# A nanobody against the C-terminal region of a DUF5615 protein

The target was a DUF5615 domain-containing protein from Haloferacales: MSVTLPLLFDEDTEAKLARLCEKDGHDVERVVDVSELGRGAKDAEIRRYANSTGRIVVTHDDDYVSETRTDGDRTLYAPDQRLSAFELYRILSAVCDAVSSTEELPPVVYLTEGWL

The starting binder was this 124-residue nanobody (VHH): EVQLLESGGGEVQPGGSLRLSCAASGFTLSKDFMSWYRQAPGKQREWVSTIGLVGYTLYAESVKGRFTISRDNAKNTLYLQMSSLRAEDTAVYYCARADPFWGDGRDEDNLDVWGQGTLVTVKP

The predicted pose of the binder on its target:
Amino acid sequence: MSVTLPLLFDEDTEAKLARLCEKDGHDVERVVDVSELGRGAKDAEIRRYANSTGRIVVTHDDDYVSETRTDGDRTLYAPDQRLSAFELYRILSAVCDAVSSTEELPPVVYLTEGWL
Amino acid sequence: EVQLLESGGGEVQPGGSLRLSCAASGFTLSKDFMSWYRQAPGKQREWVSTIGLVGYTLYAESVKGRFTISRDNAKNTLYLQMSSLRAEDTAVYYCARADPFWGDGRDEDNLDVWGQGTLVTVKP
């Protein structure tokens, strides 16, 4: 049984990916659907919300892997925006299969084609 | 002790072929991303190829279509089949282990185990 994650998808991530993750039993929110946030929410607001709710941010934005990360920030970073939602879903599933608990994931996890 | 040991280097004529091997010990090669790098005289070390956990492969543009990365899990060994070799392929070739969580091995700083290298010389 694969690990399930508490996820927060930023506005640049694929809606289909969020739906696939939700069907797999992940606890999914999208920034655009959270009343405290919404479209155009700043990274600092997204990080604070994610930290306060125990969520891992899923993003294409490399600002989330920059040197100024706060302790407790957790990110699934997908650097290649050309990957399809289904490819990213398969990558995320493989990452979850590789660990026994959420705590085994490092603060930043790169979602790359090498997982396929 | 975790080790990588390359072999199979040598001299070859332009257009020739070589197969490099990288024997892994102290860890299971198929549980990590594995990469080949090379360093030509006077140049920075550059990424050549990465093989993923289930066999997905990535190549630098300069070698795509000429080089094939593979592995034999039973022998815990990584390979680089090189064909259509050119003078610019002359380099010391290294295998290296990449942490899957930190990318696909294209960032040299995220490789934690390196072999000592094997020299490939393509004669003029």

The site lay at the target's C-terminal end. It ran from the loop residues L105 and P106, through a strand carrying V109 and Y110, past T112 and into a helical stretch of E113, G114 and W115, followed by the terminal L116. Residues are numbered sequentially along each chain, so the nanobody positions do not follow an antibody numbering scheme.

All three binding loops (CDRs) of the starting nanobody took part. In CDR1, F33 lay against target G114 and W115. In CDR2, L53 made a backbone-to-backbone hydrogen bond with target G114 and leaned on W115, V54 touched target L116, and Y56 hydrogen-bonded to target E113 while resting against both E113 and L116. In CDR3, P100 sat against target W115 and hydrogen-bonded to it through the proline's backbone. Its neighbour F101 nestled among target L105, P106, V109 and W115, and paired its backbone with that of target Y110.

All structures here were modelled, and the effects on binding were estimated from them without any experimental test. Each design was built on, and compared with, the best one so far, called the incumbent.

## CDR2 and CDR3 along the target's C terminus

Design 1 changed the binder's V to Y at position 54 and A to I at position 98, and predicted affinity was higher. V54 in CDR2 had touched only target L116, whereas the larger tyrosine reached W115 as well. Position 98 in CDR3 had no lasting contact with the target as either alanine or isoleucine. The wider reach of Y54 may have helped, but I98 could also have acted indirectly by supporting its loop, and the two effects could not be separated. Both changes were carried forward in the new incumbent.

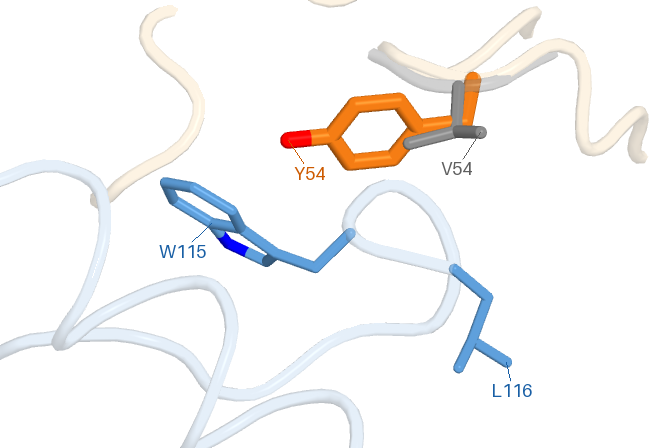
The change of V to Y at position 54, with the old side chain in gray, the new one in orange, and target residues W115 and L116 in blue. Dashes in these pictures mark polar contacts in a single prediction; the text counts only contacts that most of the models share.

Design 2 changed G to Q at position 103 in CDR3, and the modelled interface deteriorated sharply. The glycine had only grazed target Y110 and T112, and the glutamine kept just the faint contact with Y110. Elsewhere, binder P100 lost its hydrogen bond to target W115, binder Y54 came away from that same tryptophan, and binder F101 lost target L105. New backbone hydrogen bonds from binder Y54, G55 and Y56 to target L116 did not compensate. Glycine fits tight spaces and allows backbone angles that other residues resist, so replacing it may have shifted how the nanobody sat. Design 1 remained the incumbent.

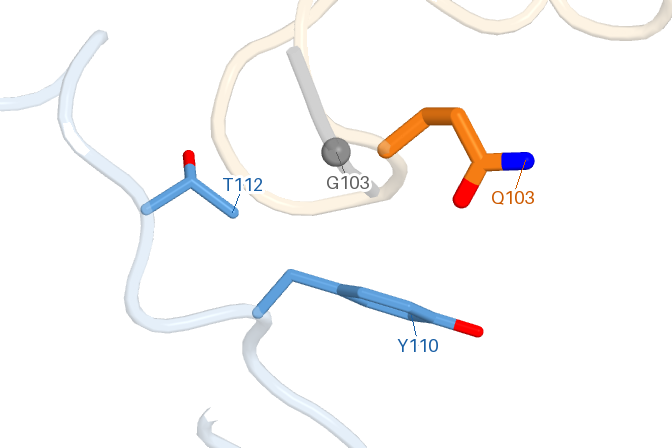
The change of G to Q at position 103, beside target Y110 and T112.

In design 3, the change was Y to E at position 56 in CDR2, and predicted affinity was far lower. Y56 had offered a hydrogen bond to target E113 and a ring against E113 and L116. With glutamate there, the complex could not be modelled reliably, so there were no new contacts to interpret. A likely reason was that the change removed the ring and put a negative charge beside an acidic target residue. The tyrosine stayed.

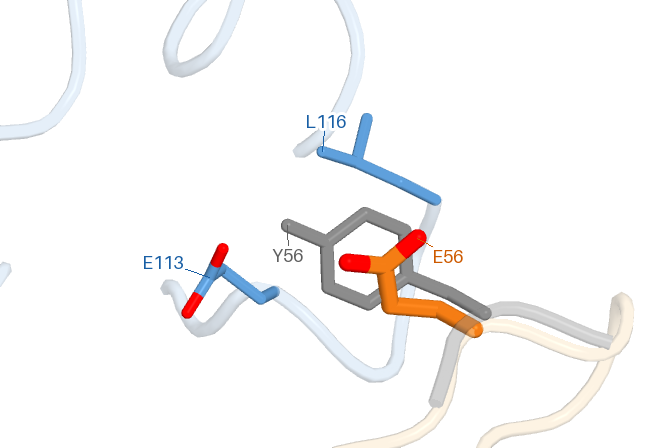
The change of Y to E at position 56, with target E113 and L116.

Design 4 combined Y to K at position 54 with G to S at position 103, and the modelled interface deteriorated badly. In the incumbent, Y54 had rested on target W115 and L116, while G103 had brushed target Y110 and T112. The variant had no dependable placement on the target. A charged lysine may have suited those hydrophobic neighbours poorly, but design 2 suggested that losing the glycine could have been enough by itself. Neither change was kept.

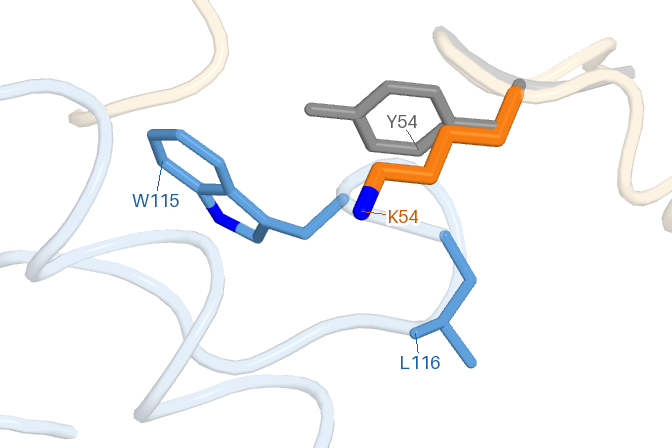
The change of Y to K at position 54, next to target W115 and L116.

## The CDR2 side chains beside target L116

Design 5 changed Y to F at position 54, leaving predicted affinity about the same. Phenylalanine is tyrosine without the hydroxyl, and it lay against target W115 and L116 just as the tyrosine had. The hydroxyl therefore seemed to contribute little at this position. With no clear gain, design 1 stayed the incumbent.

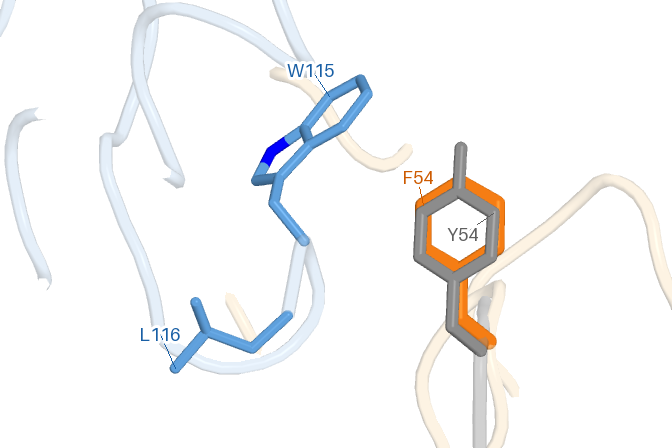
The change of Y to F at position 54, with target W115 and L116.

Design 6 paired Y to R at position 56 with P to A at position 100, and predicted affinity was lower. R56 still lay along target E113 and L116, and it replaced the tyrosine's hydrogen bond with a salt bridge to E113. In CDR3, A100 kept both the backbone hydrogen bond and the contact with target W115. The contacts alone thus did not explain the loss. Arginine is more flexible than tyrosine, and alanine restrains a loop less than proline, so either might have made the bound shape costlier to adopt. The incumbent was unchanged.

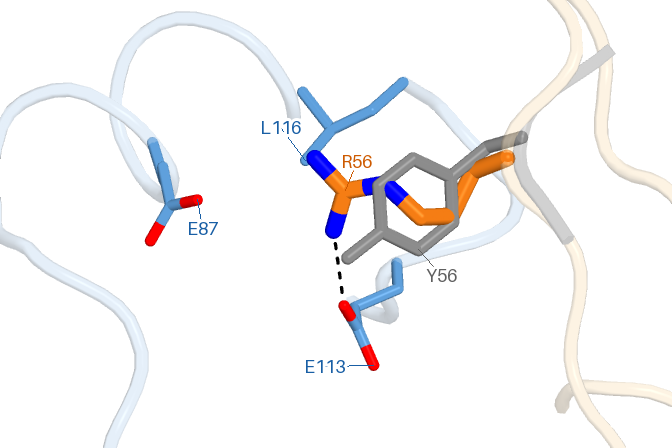
The change of Y to R at position 56, shown with target E87, E113 and L116.

With design 7, which changed Y to N at position 54, the modelled interface improved. The smaller, polar asparagine kept the contact with target L116 but no longer reached W115, so the gain was not evident from the contacts. Asparagine is often comfortable in turns and in partly exposed places, and it may have suited the CDR2 loop better. The result did show that an aromatic ring was not required here, another reason for caution in crediting design 1 to the tyrosine. Design 7 became the incumbent, carrying N54 and I98.

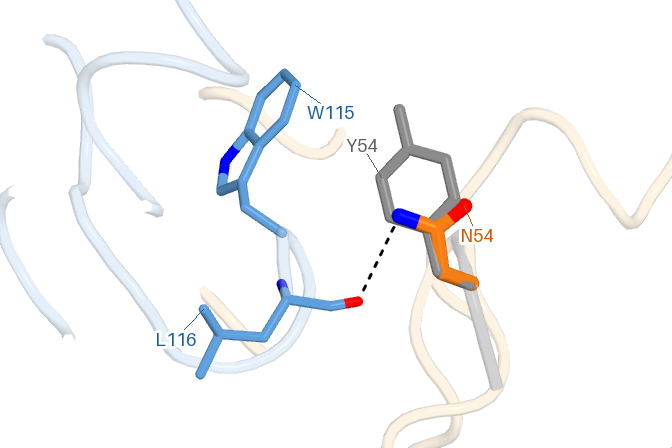
The change of Y to N at position 54, beside target W115 and L116.

## Around target T112 and the helical stretch

Design 8 changed L to Q at position 53 and P to S at position 100, and predicted affinity was much lower. Both original residues had pressed against target W115, one from CDR2 and the other from CDR3, and their backbones had hydrogen-bonded to target G114 and W115 respectively. No trustworthy binding arrangement emerged for the variant. Polar side chains probably made a poorer surround for the tryptophan's large ring, although the loss could not be assigned to either change alone. Both were dropped.

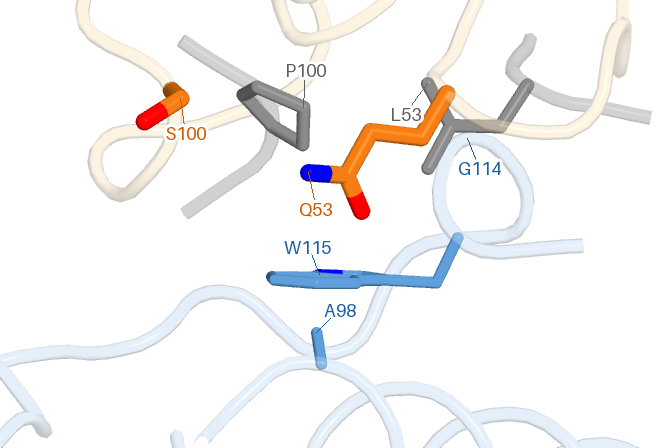
The changes of L to Q at position 53 and P to S at position 100, with target A98, G114 and W115.

Design 9 changed L to R at position 58 in CDR2, and the modelled interface deteriorated severely. In the incumbent, L58 had rested against target E113. Arginine might seem a natural partner for that glutamate, but the variant's position on the target was too uncertain to show any pairing. The longer, charged side chain may have fitted poorly where a compact nonpolar one had sat. L58 was retained.

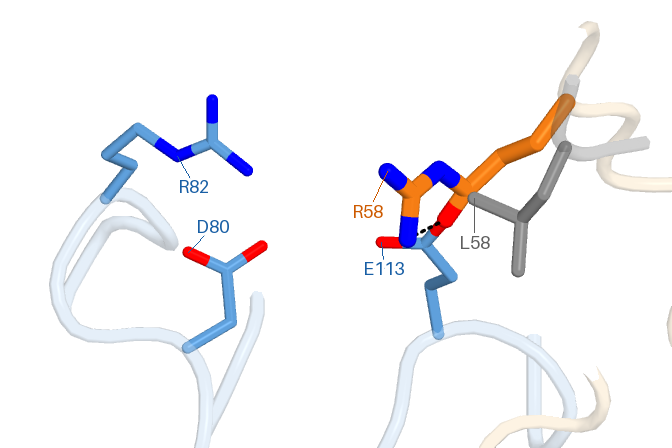
The change of L to R at position 58, with target D80, R82 and E113.

In design 10, a change of L to M at position 53 left the modelled interface about as good as before. Methionine preserved the backbone hydrogen bond with target G114 and the contact with W115, as might be expected of another hydrophobic side chain of similar size. Binder N54 also picked up a hydrogen bond to the backbone of target W115, without any clear overall benefit. Design 7 remained the incumbent.

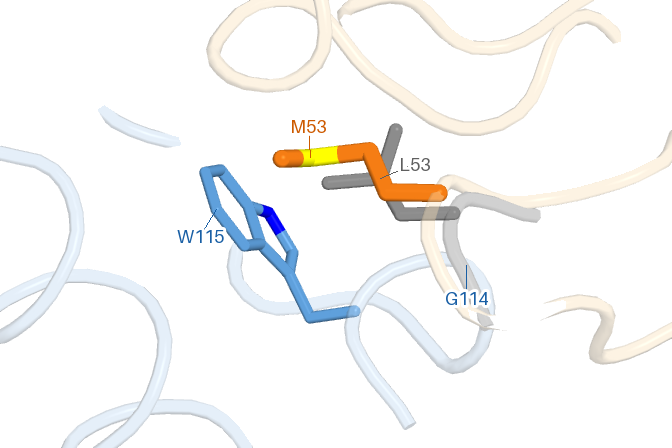
The change of L to M at position 53, next to target G114 and W115.

Design 11 changed D to S at position 104 in CDR3, and predicted affinity came out far lower. The aspartate had lain against target T112, while the serine variant gave no reliable model of the complex. That modest contact hardly accounted for so large an effect. The aspartate's charge or hydrogen bonding may have helped to hold CDR3 in shape, but this was only a possibility. The incumbent kept D104.

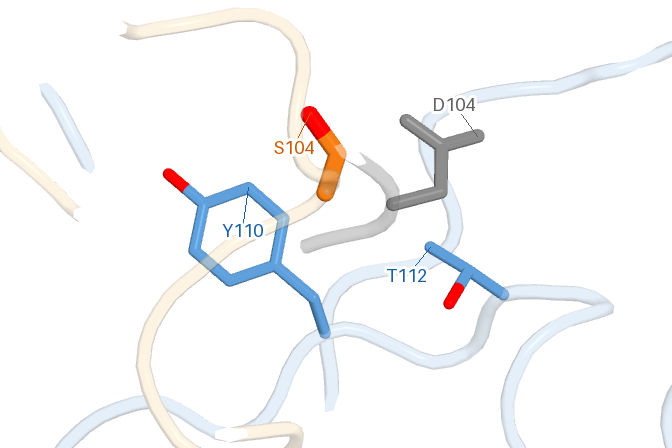
The change of D to S at position 104, with target Y110 and T112.

Design 12 brought together Y to F at position 56 and L to N at position 58, and the modelled interface deteriorated. F56 still rested on target E113 and L116 but, lacking a hydroxyl, lost the hydrogen bond to E113. N58 only skimmed that glutamate, where leucine had made firmer contact. A new hydrogen bond from binder N54 to the backbone of target W115 did not make up the difference. Both changes loosened contact with target E113, so either or both could have been responsible, and neither was carried forward.

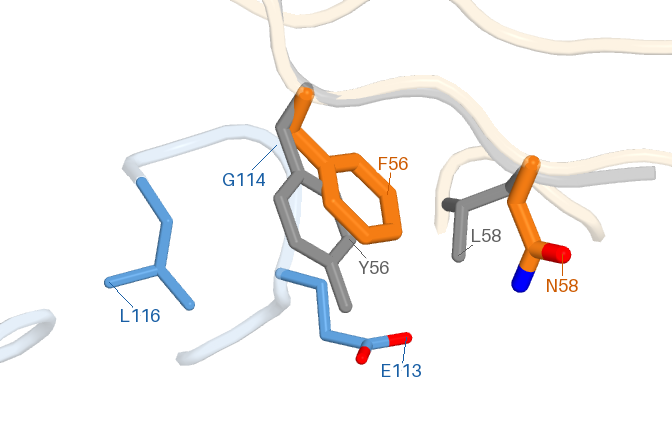
The changes of Y to F at position 56 and L to N at position 58, with target E113, G114 and L116.

Design 13 changed G to E at position 52 in CDR2, which gave a much lower predicted affinity. The glycine had been just within reach of target G114, and the glutamate variant could not be placed with any certainty. There was probably little room for a side chain so near the helical stretch, and a negative charge in the vicinity of target E113 may have added to the cost. The glycine stayed.

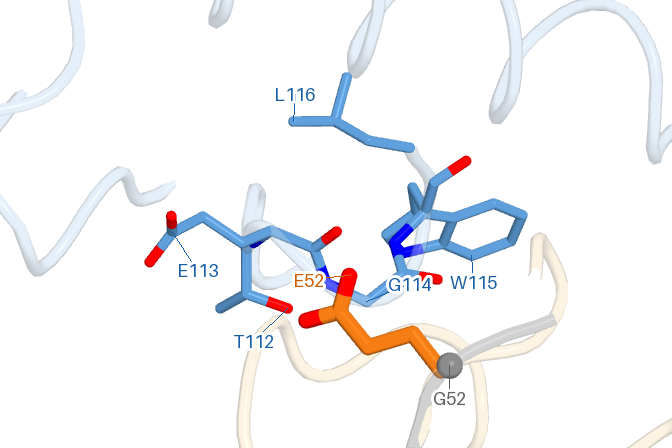
The change of G to E at position 52, with the variant laid onto the earlier design's pose beside target T112, E113, G114, W115 and L116.

## The CDR3 and CDR1 loops

Design 14 changed W to I at position 102 and G to T at position 103, and the modelled interface deteriorated greatly. Both positions touched target Y110 only lightly before and after, although position 103 lost its faint contact with target T112. Binder N54 again gained a hydrogen bond to the backbone of target W115. These small differences did not explain the size of the loss. Isoleucine and threonine both branch close to the backbone and may have strained the loop, in keeping with the earlier replacements of G103, but the role of W102 was not isolated. Design 7 stayed in place.

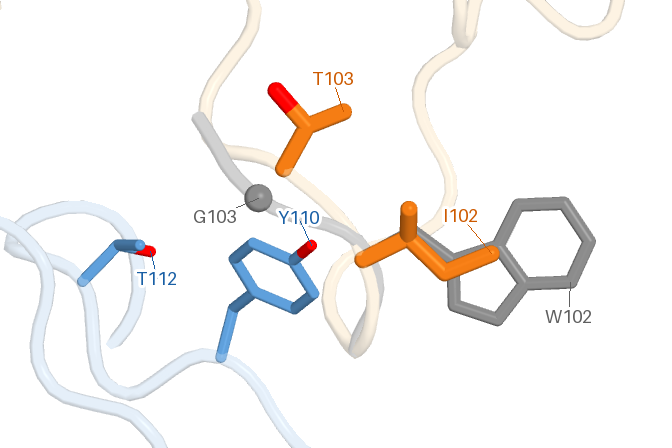
The changes of W to I at position 102 and G to T at position 103, beside target Y110 and T112.

For design 15, with F to N at position 101 and G to E at position 103, predicted affinity was far lower. F101 had covered the hydrophobic patch of target L105, P106, V109 and W115 and made a backbone hydrogen bond with Y110, while G103 had sat lightly by target Y110 and T112. The variant yielded no convincing bound structure. A small polar asparagine would be expected to cover that patch poorly, but the simultaneous loss of the glycine obscured its share of the damage. Both changes were discarded.

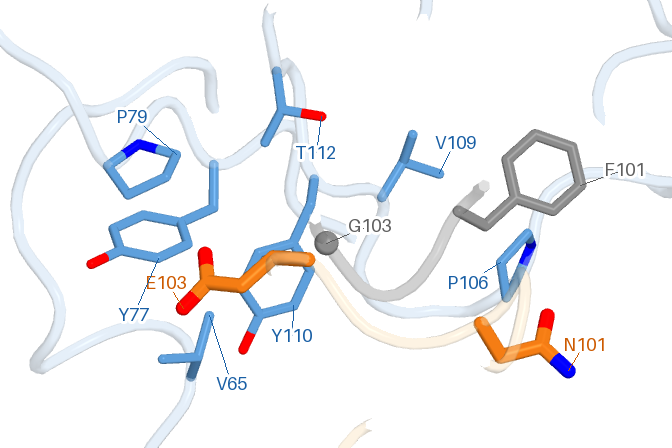
The changes of F to N at position 101 and G to E at position 103, with the variant laid onto the earlier design's pose near target residues including P106, V109, Y110 and T112.

Design 16 changed D to Y at position 32 in CDR1, and predicted affinity was higher. Neither residue made a persistent contact with the target, so the contacts offered no direct explanation. Position 32 adjoined binder F33, which lay on target G114 and W115, and exchanging a charge for an aromatic ring may have steadied that part of the loop. The change was kept, and this design became the incumbent.

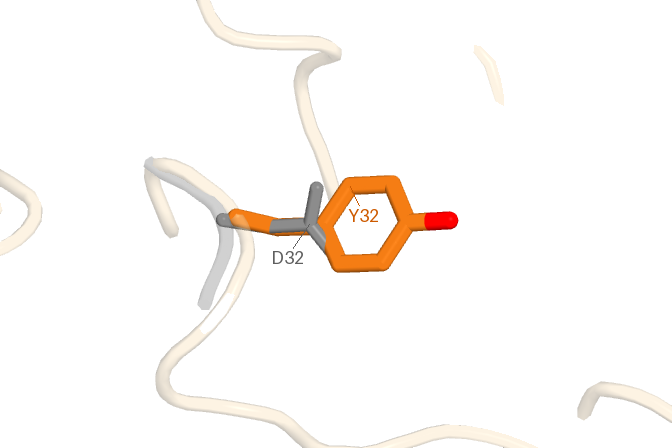
The change of D to Y at position 32, with no target residue close enough to be drawn.

## The whole interface

The best design overall was design 16, with a far higher predicted affinity than the start: EVQLLESGGGEVQPGGSLRLSCAASGFTLSKYFMSWYRQAPGKQREWVSTIGLNGYTLYAESVKGRFTISRDNAKNTLYLQMSSLRAEDTAVYYCARIDPFWGDGRDEDNLDVWGQGTLVTVKP

It differed from the start by D to Y at position 32, V to N at position 54 and A to I at position 98. Its interface was modelled with confidence, yet none of those residues was among its main contacts. Binder R106 formed a salt bridge with target E113, though it also lay near the like-charged target R82.

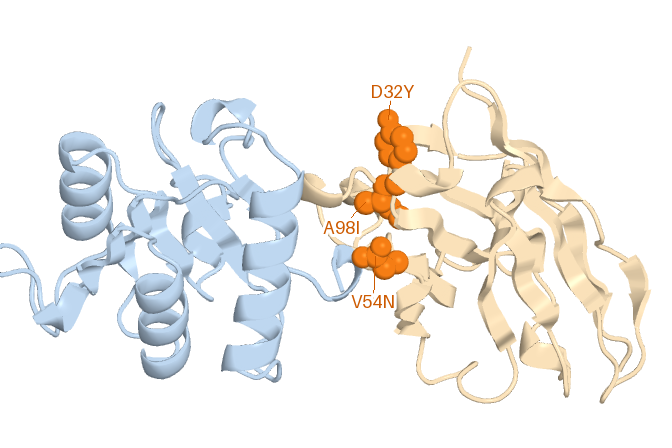
The whole final complex, with the target in pale blue, the binder in pale orange, and the side chains that differ from the start as orange spheres.

Taken together, the predictions favoured a binder that surrounded target W115 with hydrophobic side chains: F33, leucine or methionine at position 53, P100, and F101, whose ring also reached target L105, P106 and V109. Backbone hydrogen bonds from binder positions 53, 100 and 101 accompanied that packing. Beside target E113, they favoured a ring with a hydrogen-bonding hydroxyl at position 56 and a nonpolar leucine at 58, and designs that offered arginine at either place fared worse. At the margins, they preferred asparagine to an aromatic ring at 54 and tyrosine to aspartate at 32, while I98 was never assessed alone.

The predictions argued against glutamate at binder positions 52 or 56, against making 53 and 100 polar together, and against trading D104 for serine. They also favoured keeping glycine at 52 and 103, because every design that replaced either had far lower predicted affinity, even though both made only slight contact with the target.